# Designing a nanobody against a DUF1934 domain-containing protein

The target is a DUF1934 domain-containing protein from unclassified Bacillota.

Target sequence: MEFVTDGRLYFRNGAAYVVYEESGVSGMPSGKTVLKVKDDTVRMRRAGGEVNAELYFERGKRFSSTYDTPYGSMGVEVLTNLVENGLDTETGSGKISINYDVSLEGLAEGKNQLTIDIL

Starting nanobody, numbered sequentially along the chain: QVQLQESGGGLVQAGGSLRLSCAASGRTDSIKAMAWFRQTPGKEREFVAAINLSSGRTLYADSVKGRLTISRGNAKNTVSLQMNVLKPDDTAVYYCAALTLNIFFGWDYWGQGTQVTVSS

The two are predicted to dock like this:
């Protein structure tokens, strides 16, 4: 799945913040997303929409969270295999890649990759 | 790109049984689990049961455990819900849902629903 949107990039206290909003028109759930990128870690927070969640990605770390959905809570667990932070703070552009294992409700599981291209 | 079609709803007297079915079509290779939800007028949709299509692992809401049984059908990407000892409180629209590993959506795909009415 590929998604393209306009957003804002901020640098503060040694971290990069990528902020964007979705109305639900693109096929993505509505809401505001904040990605905090520091070194080779990423924290993702979604709020104000249909699916609200927080995830944290750091190599070798397991993170458990609960998604709030219109149909109840969903347990989510990620195990981060790799985070590559290719963001260039001078240009404000680059690629961030996250390779991780995911489990949803302890029911379904597999491997995923998330790539964020900032142009 | 995935379509879900429920069937088997209808009117049944309290204490009776009903079997619902759901079939997935389209690009189904990404589907990992399927589930049933239900909704009564004026209330939010609630989880009933789910099953992992590969392992057969199941998950049930506490309110239905022991009376309702989810199972995989003979056809790929087909599930059913066996509903026994039905009560008027089980009256609802029953929705089929499908889960992929997309961390942005939760349950990604939904059917149109099938009405179950349990008369007293």
């Amino acid at each position: 799945m590929e998604f393209v949107t306009d957003g804002r990039l901020y640098f503060r206290n040694g971290a990069a913040y990528v902020v964007y909003e979705e109305s639900g028109v693109s096929g993505m759930p509505s809401g505001k997303t904040v990605l905090k990128v520091k070194d080779d870690t990423v924290r993702m927070r979604r709020a104000g929409g249909e699916v609200n969640a927080e995830l944290y990605f750091e190599r070798g770390k397991r993170f458990s969270s609960t998604y709030d959905t219109p149909y109840g809570s969903m347990g989510v667990e990620v195990l981060t295999n790799l985070v590559e932070n290719g963001l260039d703070t001078e240009t404000g552009s680059g690629k961030i890649s996250i390779n991780y294992d995911v489990s949803l409700e302890g029911l379904a599981e597999g491997k995923n990759q998330l790539t964020i291209d900032i142009l | 790109q995935v379509q879900l079609q429920e069937s088997g709803g209808g009117l049944v007297q309290a204490g009776g049984s009903l079997r619902l079915s759901c079939a997935a079509s389209g690009r189904t290779d990404s589907i990992k689990a399927m589930a049933w939800f239900r909704q009564t007028p004026g209330k939010e949709r609630e989880f009933v049961a789910a099953i992992n299509l590969s392992s057969g692992r199941t998950l049930y809401a506490d309110s239905v455990k022991g009376r309702l049984t989810i199972s995989r059908g003979n056809a790929k990407n087909t599930v059913s819900l066996q509903m026994n000892v039905l009560k008027p409180d089980d009256t609802a629209v029953y929705y089929c849902a499908a889960l992929t590993l997309n961390i942005f959506f939760g349950w990604d795909y939904w059917g149109q629903g099938t009405q179950v009415t349990v008369s007293s």

All structures and binding effects described here are computed predictions, and none has been measured.

## CDR2 and the start of CDR3

Round 1 puts phenylalanine in place of the binder's Arg57, and predicted affinity is lower. This CDR2 arginine hydrogen-bonds to the backbone of target Gly106, whereas the ring can only rest against that residue. The whole binder also shifts. Its Asn52 picks up a bond to Gly106, but its Trp107 leaves target Met74 and its Trp110 leaves target Tyr71, so the cost may lie partly far from the mutation.

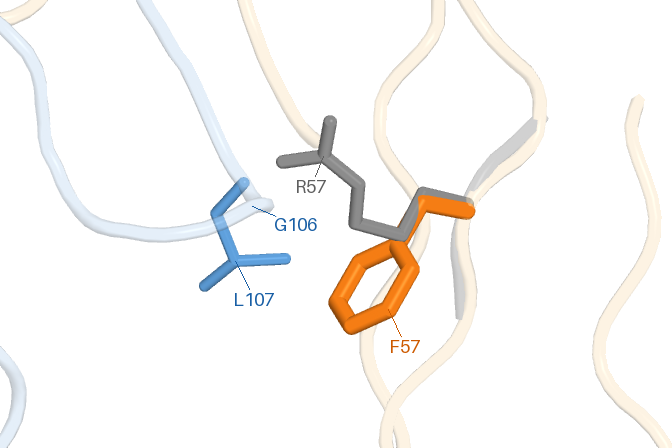
Phenylalanine (orange) in place of Arg57 (gray) near target Gly106 and Leu107 (blue), with the old binder laid onto the new pose. Here and below, any dashes link polar atoms that lie close in one sampled model; a bond that most other predictions lack is treated as absent in the text.

In round 2, methionine in place of the binder's Thr100 is predicted to impair binding. Neither side chain makes lasting contact with the target from this CDR3 position, and binder Ala50 even gains a contact with target Leu107. The contacts do not explain the result, although threonine may help to shape the loop.

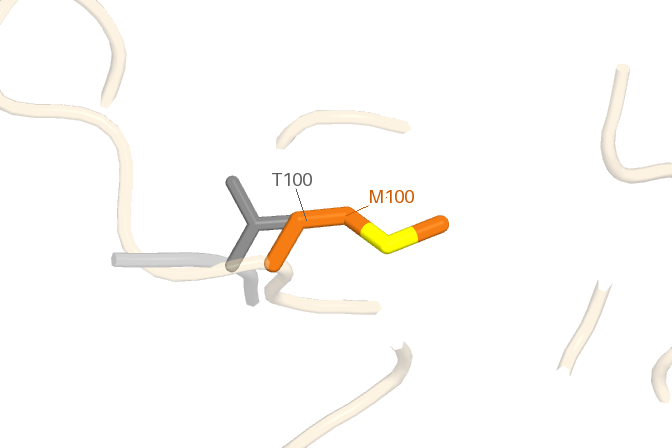
Methionine in place of Thr100, with no target residue close enough to be drawn.

With leucine in place of Arg57, the binder of round 3 is predicted to bind more weakly. The hydrogen bond to target Gly106 disappears, and leucine only grazes Gly106 and Leu107. It seems to give up a polar interaction without burying enough surface in return.

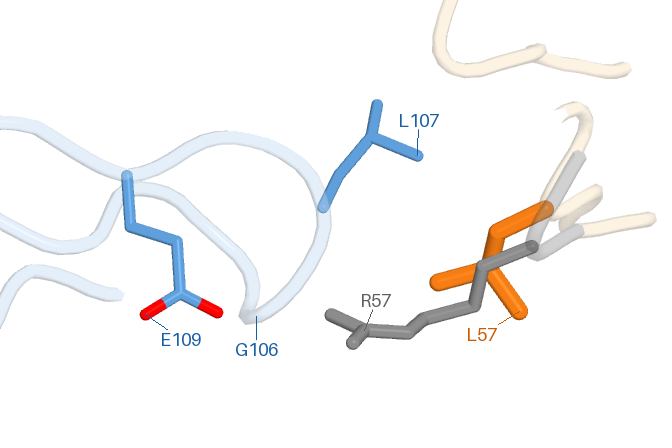
Leucine in place of Arg57, near target Gly106, Leu107 and Glu109.

Round 4 combines asparagine in place of Ile51 with asparagine in place of Arg57, and the pair is predicted to be damaging. These CDR2 positions lose, respectively, a faint contact with target Leu107 and the bond to target Gly106. Binder Phe104 also parts from target Met28. Asparagine can donate hydrogen bonds but may be too short to stand in for arginine, though the two mutations cannot be judged separately.

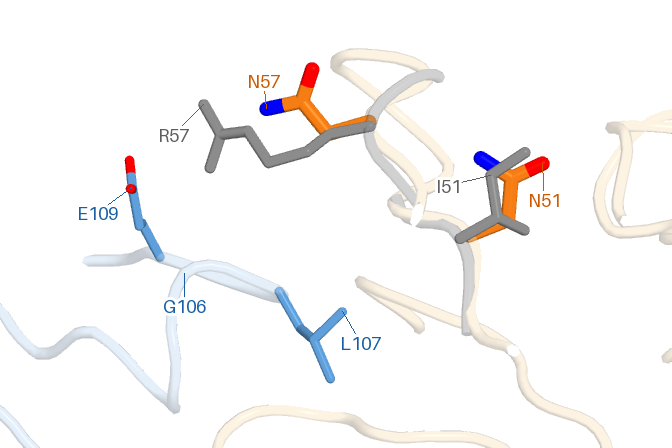
Asparagines in place of Ile51 and Arg57, near target Gly106, Leu107 and Glu109.

## CDR3 and the residues around target Leu107

Round 5 places isoleucine at the binder's Phe105 and proline at its Gly106, which together are predicted to improve binding. Isoleucine keeps the ring's contacts with target Met28 and Pro29 while giving up Met1 and Gly27. Where glycine merely brushed target Met74, proline fits against both Met74 and Tyr67. Binder Ala50 and Leu99 also gain contacts, with target Leu107 and Ala108 respectively. Proline adds nonpolar surface and may stiffen CDR3 in a useful shape, but the credit belongs to the pair. Both are carried forward in the best design so far.

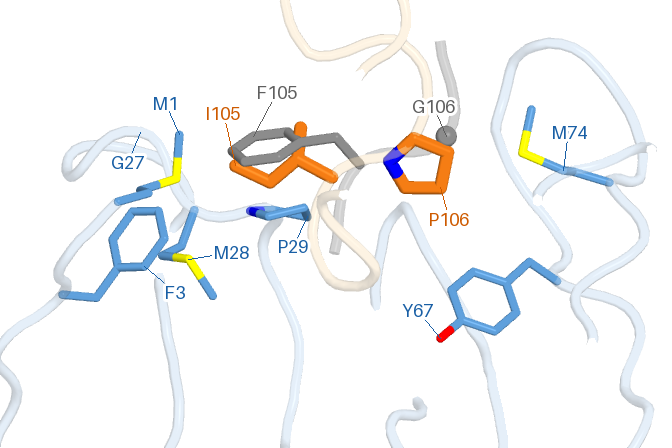
Isoleucine in place of Phe105 and proline in place of Gly106, near target Met28, Pro29, Tyr67 and Met74.

Round 6 tries serine in place of Thr100 and leucine in place of Ile103, and predicted affinity falls. At binder position 103, leucine preserves the contacts with target Leu55 and Tyr100 and the backbone hydrogen bond to target Tyr67. Serine loses only a marginal contact with target Ala108. These contacts leave the outcome unexplained. Both original residues branch at the beta carbon, which might help hold the loop's conformation.

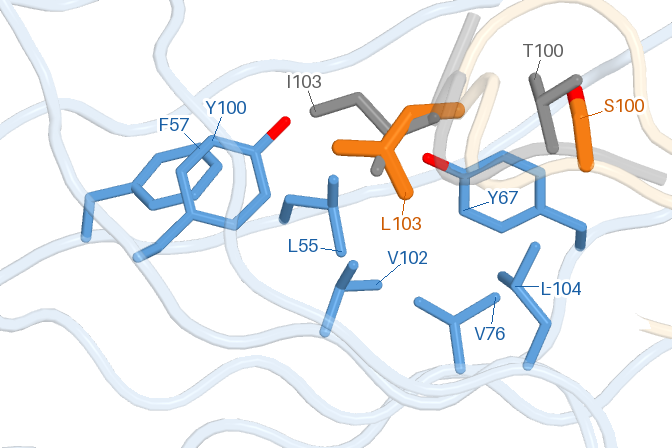
Serine in place of Thr100 and leucine in place of Ile103, near target Leu55, Tyr67, Tyr100 and Leu104.

In round 7, phenylalanine in place of Ala33 and phenylalanine in place of Ile105 are predicted to impair binding severely. No reliable model of the complex emerges, so the new contacts are unknown. Beforehand, Ala33 in CDR1 lies against target Leu107, and Ile105 against target Met28 and Pro29. The starting design accommodates Phe105, albeit beside glycine, so crowding at position 33 is the likelier cause, though this round cannot establish it.

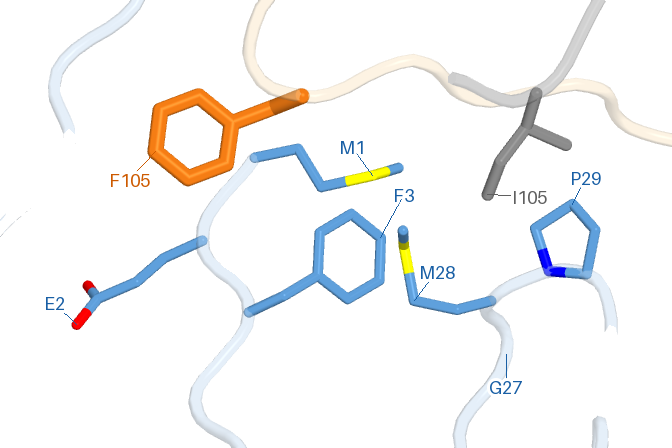
Phenylalanine in place of Ile105, near target Met1, Gly27, Met28 and Pro29, with the variant laid onto the earlier design's pose.

Round 8 brings valine in place of Asn52 and isoleucine in place of Thr100, and predicted affinity is much lower. Asn52 in CDR2 hydrogen-bonds to the backbone of target Leu107, while valine offers that residue only a nonpolar contact. Isoleucine, like threonine, just skims target Leu104 and Ala108. Leaving a backbone group without its partner is a plausible cost, but position 100 may contribute too.

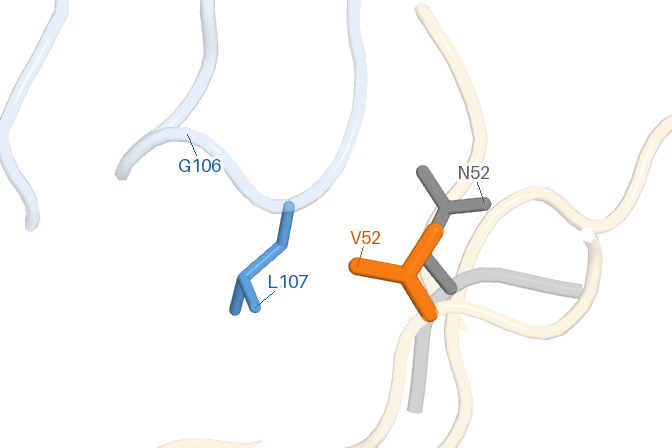
Valine in place of Asn52, near target Gly106 and Leu107.

Methionine in place of the binder's Tyr109, in round 9, is predicted to be tolerated, with little change in binding. Neither residue has a persistent contact with the target, which suggests that this end of CDR3 contributes little directly. The best design so far keeps its tyrosine.

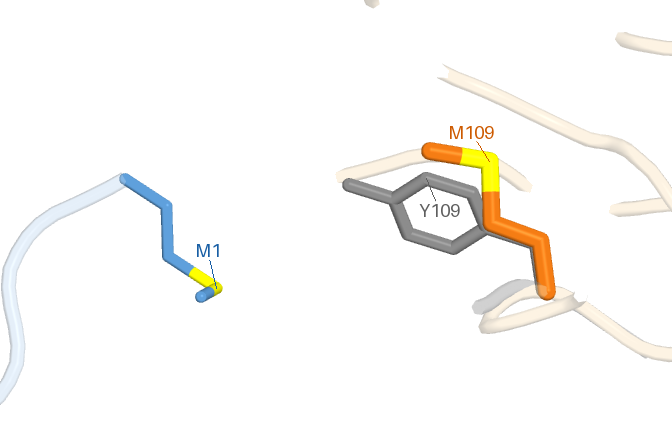
Methionine in place of Tyr109, near target Met1.

## The tip of CDR3 and the target's strands

In round 10, tyrosine in place of the binder's Phe104 is predicted to be advantageous. Phenylalanine sits among target Met28, Met44 and Leu114. Tyrosine retains these, extends to target Met1, Phe3, Tyr20 and Arg46, and forms a hydrogen bond with Tyr20. The site appears to be a largely hydrophobic pocket with a polar partner available, well suited to a ring ending in a hydroxyl.

The rest of the interface adjusts. Binder Glu44 gains target Pro70, binder Asn102 gains target Met1 and binder Ile103 gains target Phe57, while some contacts with target Ala108 and Gly110 lapse. Tyr104 joins Ile105 and Pro106 in the best design so far.

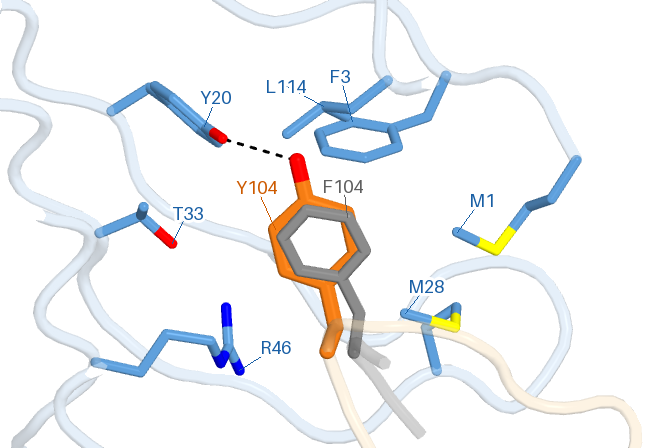
Tyrosine in place of Phe104, among target Met1, Phe3, Tyr20, Met28, Arg46 and Leu114.

Round 11 puts tyrosine in place of the neighboring Ile103, and the binder is predicted to bind far more weakly. The backbone hydrogen bond to target Tyr67 survives, but the side-chain contacts with target Leu55, Phe57 and Tyr100 are gone. Binder Tyr104 also loses its packing with target Tyr20 and Leu114. The space that holds isoleucine probably cannot take a long, flat ring, and the misfit seems to disturb the adjacent pocket.

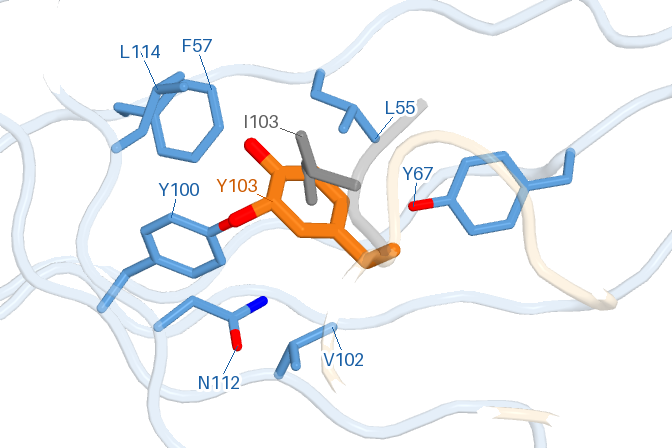
Tyrosine in place of Ile103, near target Leu55, Phe57, Tyr67 and Tyr100.

## The target strand from Leu107 to Asn112

Tryptophan in place of the binder's Asn52, in round 12, is predicted to be very damaging. The indole lies against target Leu107 and Ala108, but the hydrogen bond to the Leu107 backbone is lost. Binder Ala33 separates from Leu107 as well, and binder Arg57 loses its bond to target Gly106. Together with round 8, this suggests that position 52 needs a small polar side chain, whose bond extra hydrophobic contact does not replace.

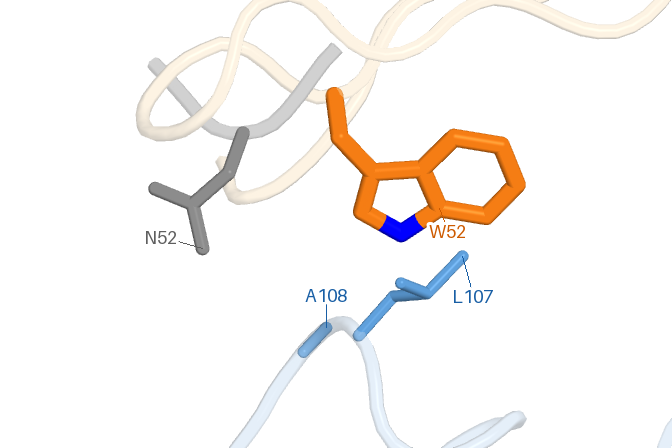
Tryptophan in place of Asn52, beside target Leu107 and Ala108.

Round 13 tests arginine in place of the binder's Leu101, and predicted affinity drops sharply. This CDR3 leucine nestles against target Val102, Ala108 and Glu109, with its backbone hydrogen-bonded to target Asn112. Arginine keeps none of these interactions and forms no salt bridge with Glu109. Burying a charge is costly, so the site probably needs a nonpolar side chain despite the nearby acid.

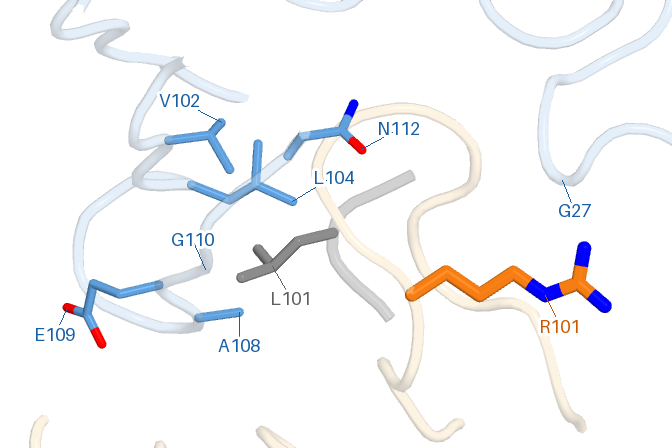
Arginine in place of Leu101, near target Val102, Ala108, Glu109 and Asn112.

In round 14, isoleucine in place of the binder's Lys32 leaves predicted affinity about the same. A glancing contact between this CDR1 position and target Ala108 becomes firmer, while binder Tyr104 loses touch with target Leu114. The changes may offset each other, or both may matter little. Lysine stays.

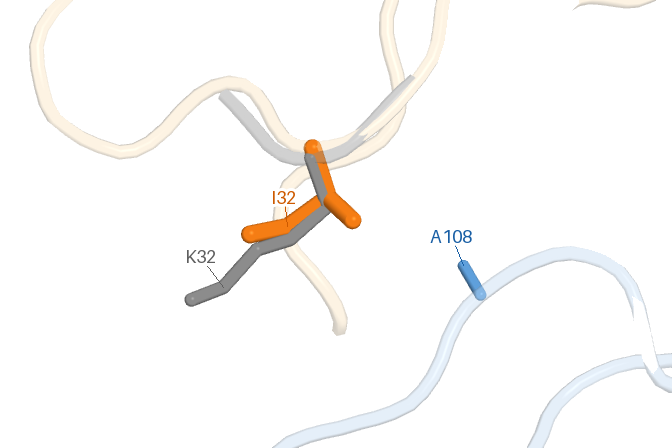
Isoleucine in place of Lys32, beside target Ala108.

## The pocket at target Tyr20 and the surface at target Leu107

Round 15 pairs glutamate in place of Arg57 with glutamine in place of Tyr104, and the binder is predicted to bind more weakly. Glutamate cannot donate arginine's hydrogen bond to target Gly106 and only grazes target Leu107. Glutamine still bonds to target Tyr20 and touches Met44, but loses Met1, Phe3, Met28, Arg46 and Leu114. The polar bond may be insufficient without a ring to fill the pocket, although either mutation could account for the decline.

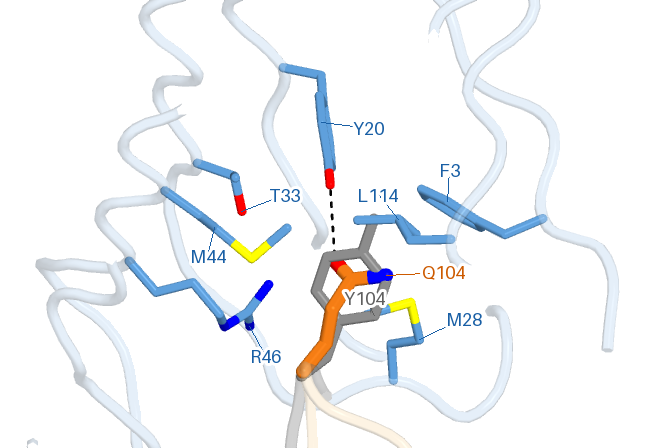
Glutamine in place of Tyr104, among target Phe3, Tyr20, Met28, Met44, Arg46 and Leu114.

For round 16, phenylalanine in place of Ile103 and leucine in place of Tyr104 are predicted to impair binding greatly. The two binder residues roughly trade sites. Leucine takes over target Leu55, Phe57 and Tyr100 and the backbone bond to Tyr67, while phenylalanine moves to target Met1, Met28 and Leu114. The bond to target Tyr20 vanishes. Each site seems to attract its preferred shape, aliphatic or aromatic, perhaps at the price of a distorted loop.

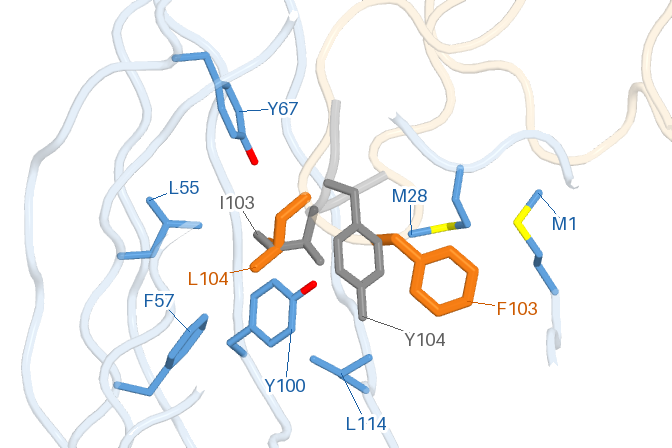
Phenylalanine in place of Ile103 and leucine in place of Tyr104, near target Met28, Leu55, Phe57, Tyr67 and Leu114.

Round 17 puts tyrosine in place of the binder's Ala33, and predicted affinity is far lower. As in round 7, the complex cannot be modelled reliably, but this time the mutation stands alone. Alanine's methyl group already meets target Leu107, so there is probably no room for an aromatic ring.

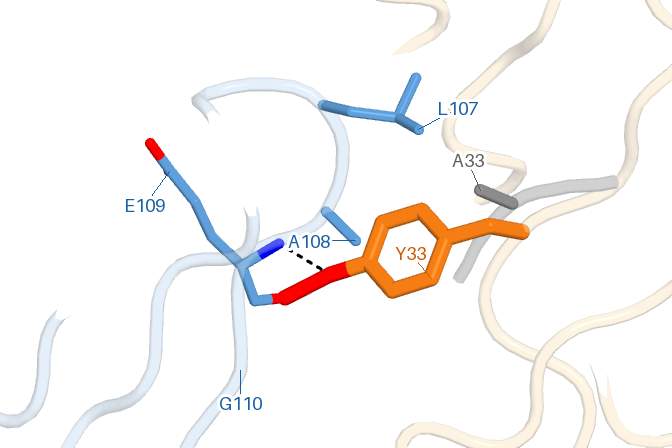
Tyrosine in place of Ala33, near target Leu107, Ala108, Glu109 and Gly110.

Round 18 returns to phenylalanine in place of the binder's Arg57, and the design is predicted to bind more tightly. The ring gives up the hydrogen bond to target Gly106 but lies against both Gly106 and Leu107. Binder Tyr104 loses target Leu114, and binder Pro106 loses target Leu104.

In round 1, the same mutation shifts the pose and reaches only Gly106. The background now includes Tyr104, Ile105 and Pro106, which may hold the binder steady enough for the ring to cover Leu107 too. A mutation's predicted effect can thus reverse with its context. Phe57 is kept.

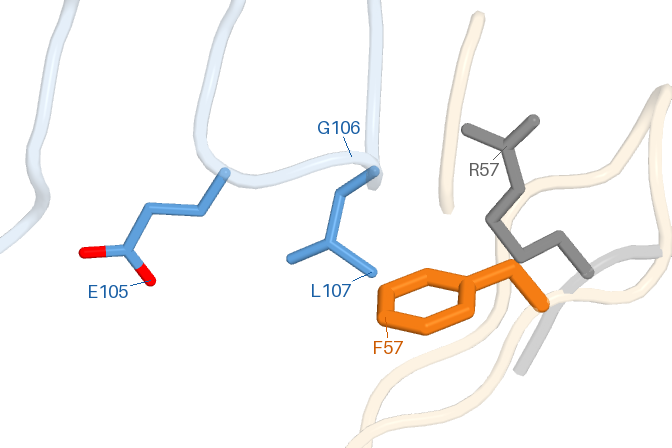
Phenylalanine in place of Arg57, near target Glu105, Gly106 and Leu107.

## What this target wants from a binder

The best design overall carries Phe57, Tyr104, Ile105 and Pro106. It is predicted to bind much more tightly than the starting nanobody, and its interface is modelled with confidence.

Final sequence: QVQLQESGGGLVQAGGSLRLSCAASGRTDSIKAMAWFRQTPGKEREFVAAINLSSGFTLYADSVKGRLTISRGNAKNTVSLQMNVLKPDDTAVYYCAALTLNIYIPWDYWGQGTQVTVSS

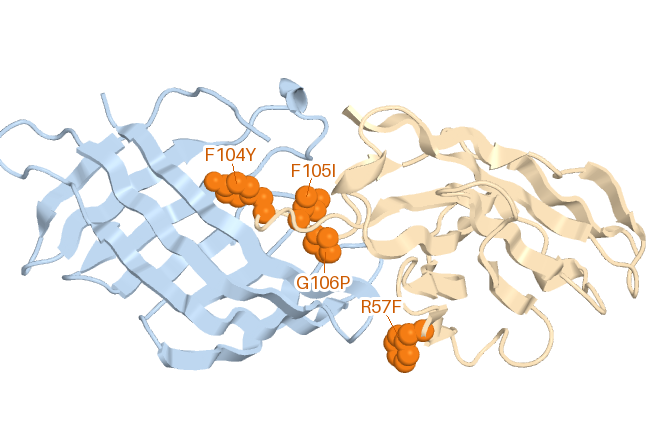
The final complex, with the target in pale blue, the binder in pale orange and the side chains that differ from the start as orange spheres.

The predictions favor a largely hydrophobic CDR3 secured by well-placed hydrogen bonds. Binder position 101 suits leucine, against target Val102 and Ala108, and position 103 suits isoleucine, against target Leu55, Phe57 and Tyr100. Their backbones bond to target Asn112 and Tyr67, respectively. At position 104, tyrosine both fills the pocket by target Met28 and Met44 and bonds to Tyr20. Ile105 and Pro106 are favored as a pair, and the binder's aromatic Phe37, Trp107 and Trp110 gather around target Tyr71.

Around target Gly106 and Leu107, the predictions favor a small alanine at binder position 33 and a hydrogen-bonding asparagine at 52. Phenylalanine at 57 is favored only with the revised CDR3. Binder positions 32 and 109 tolerate the substitutions tried, while Thr100 is best retained, since every variant that replaces it has lower predicted affinity.

The changes to avoid, on these predictions, are aromatic rings at binder positions 33 and 103, hydrophobic replacements for Asn52, a positive charge at 101 and, less certainly, loss of the ring at 104.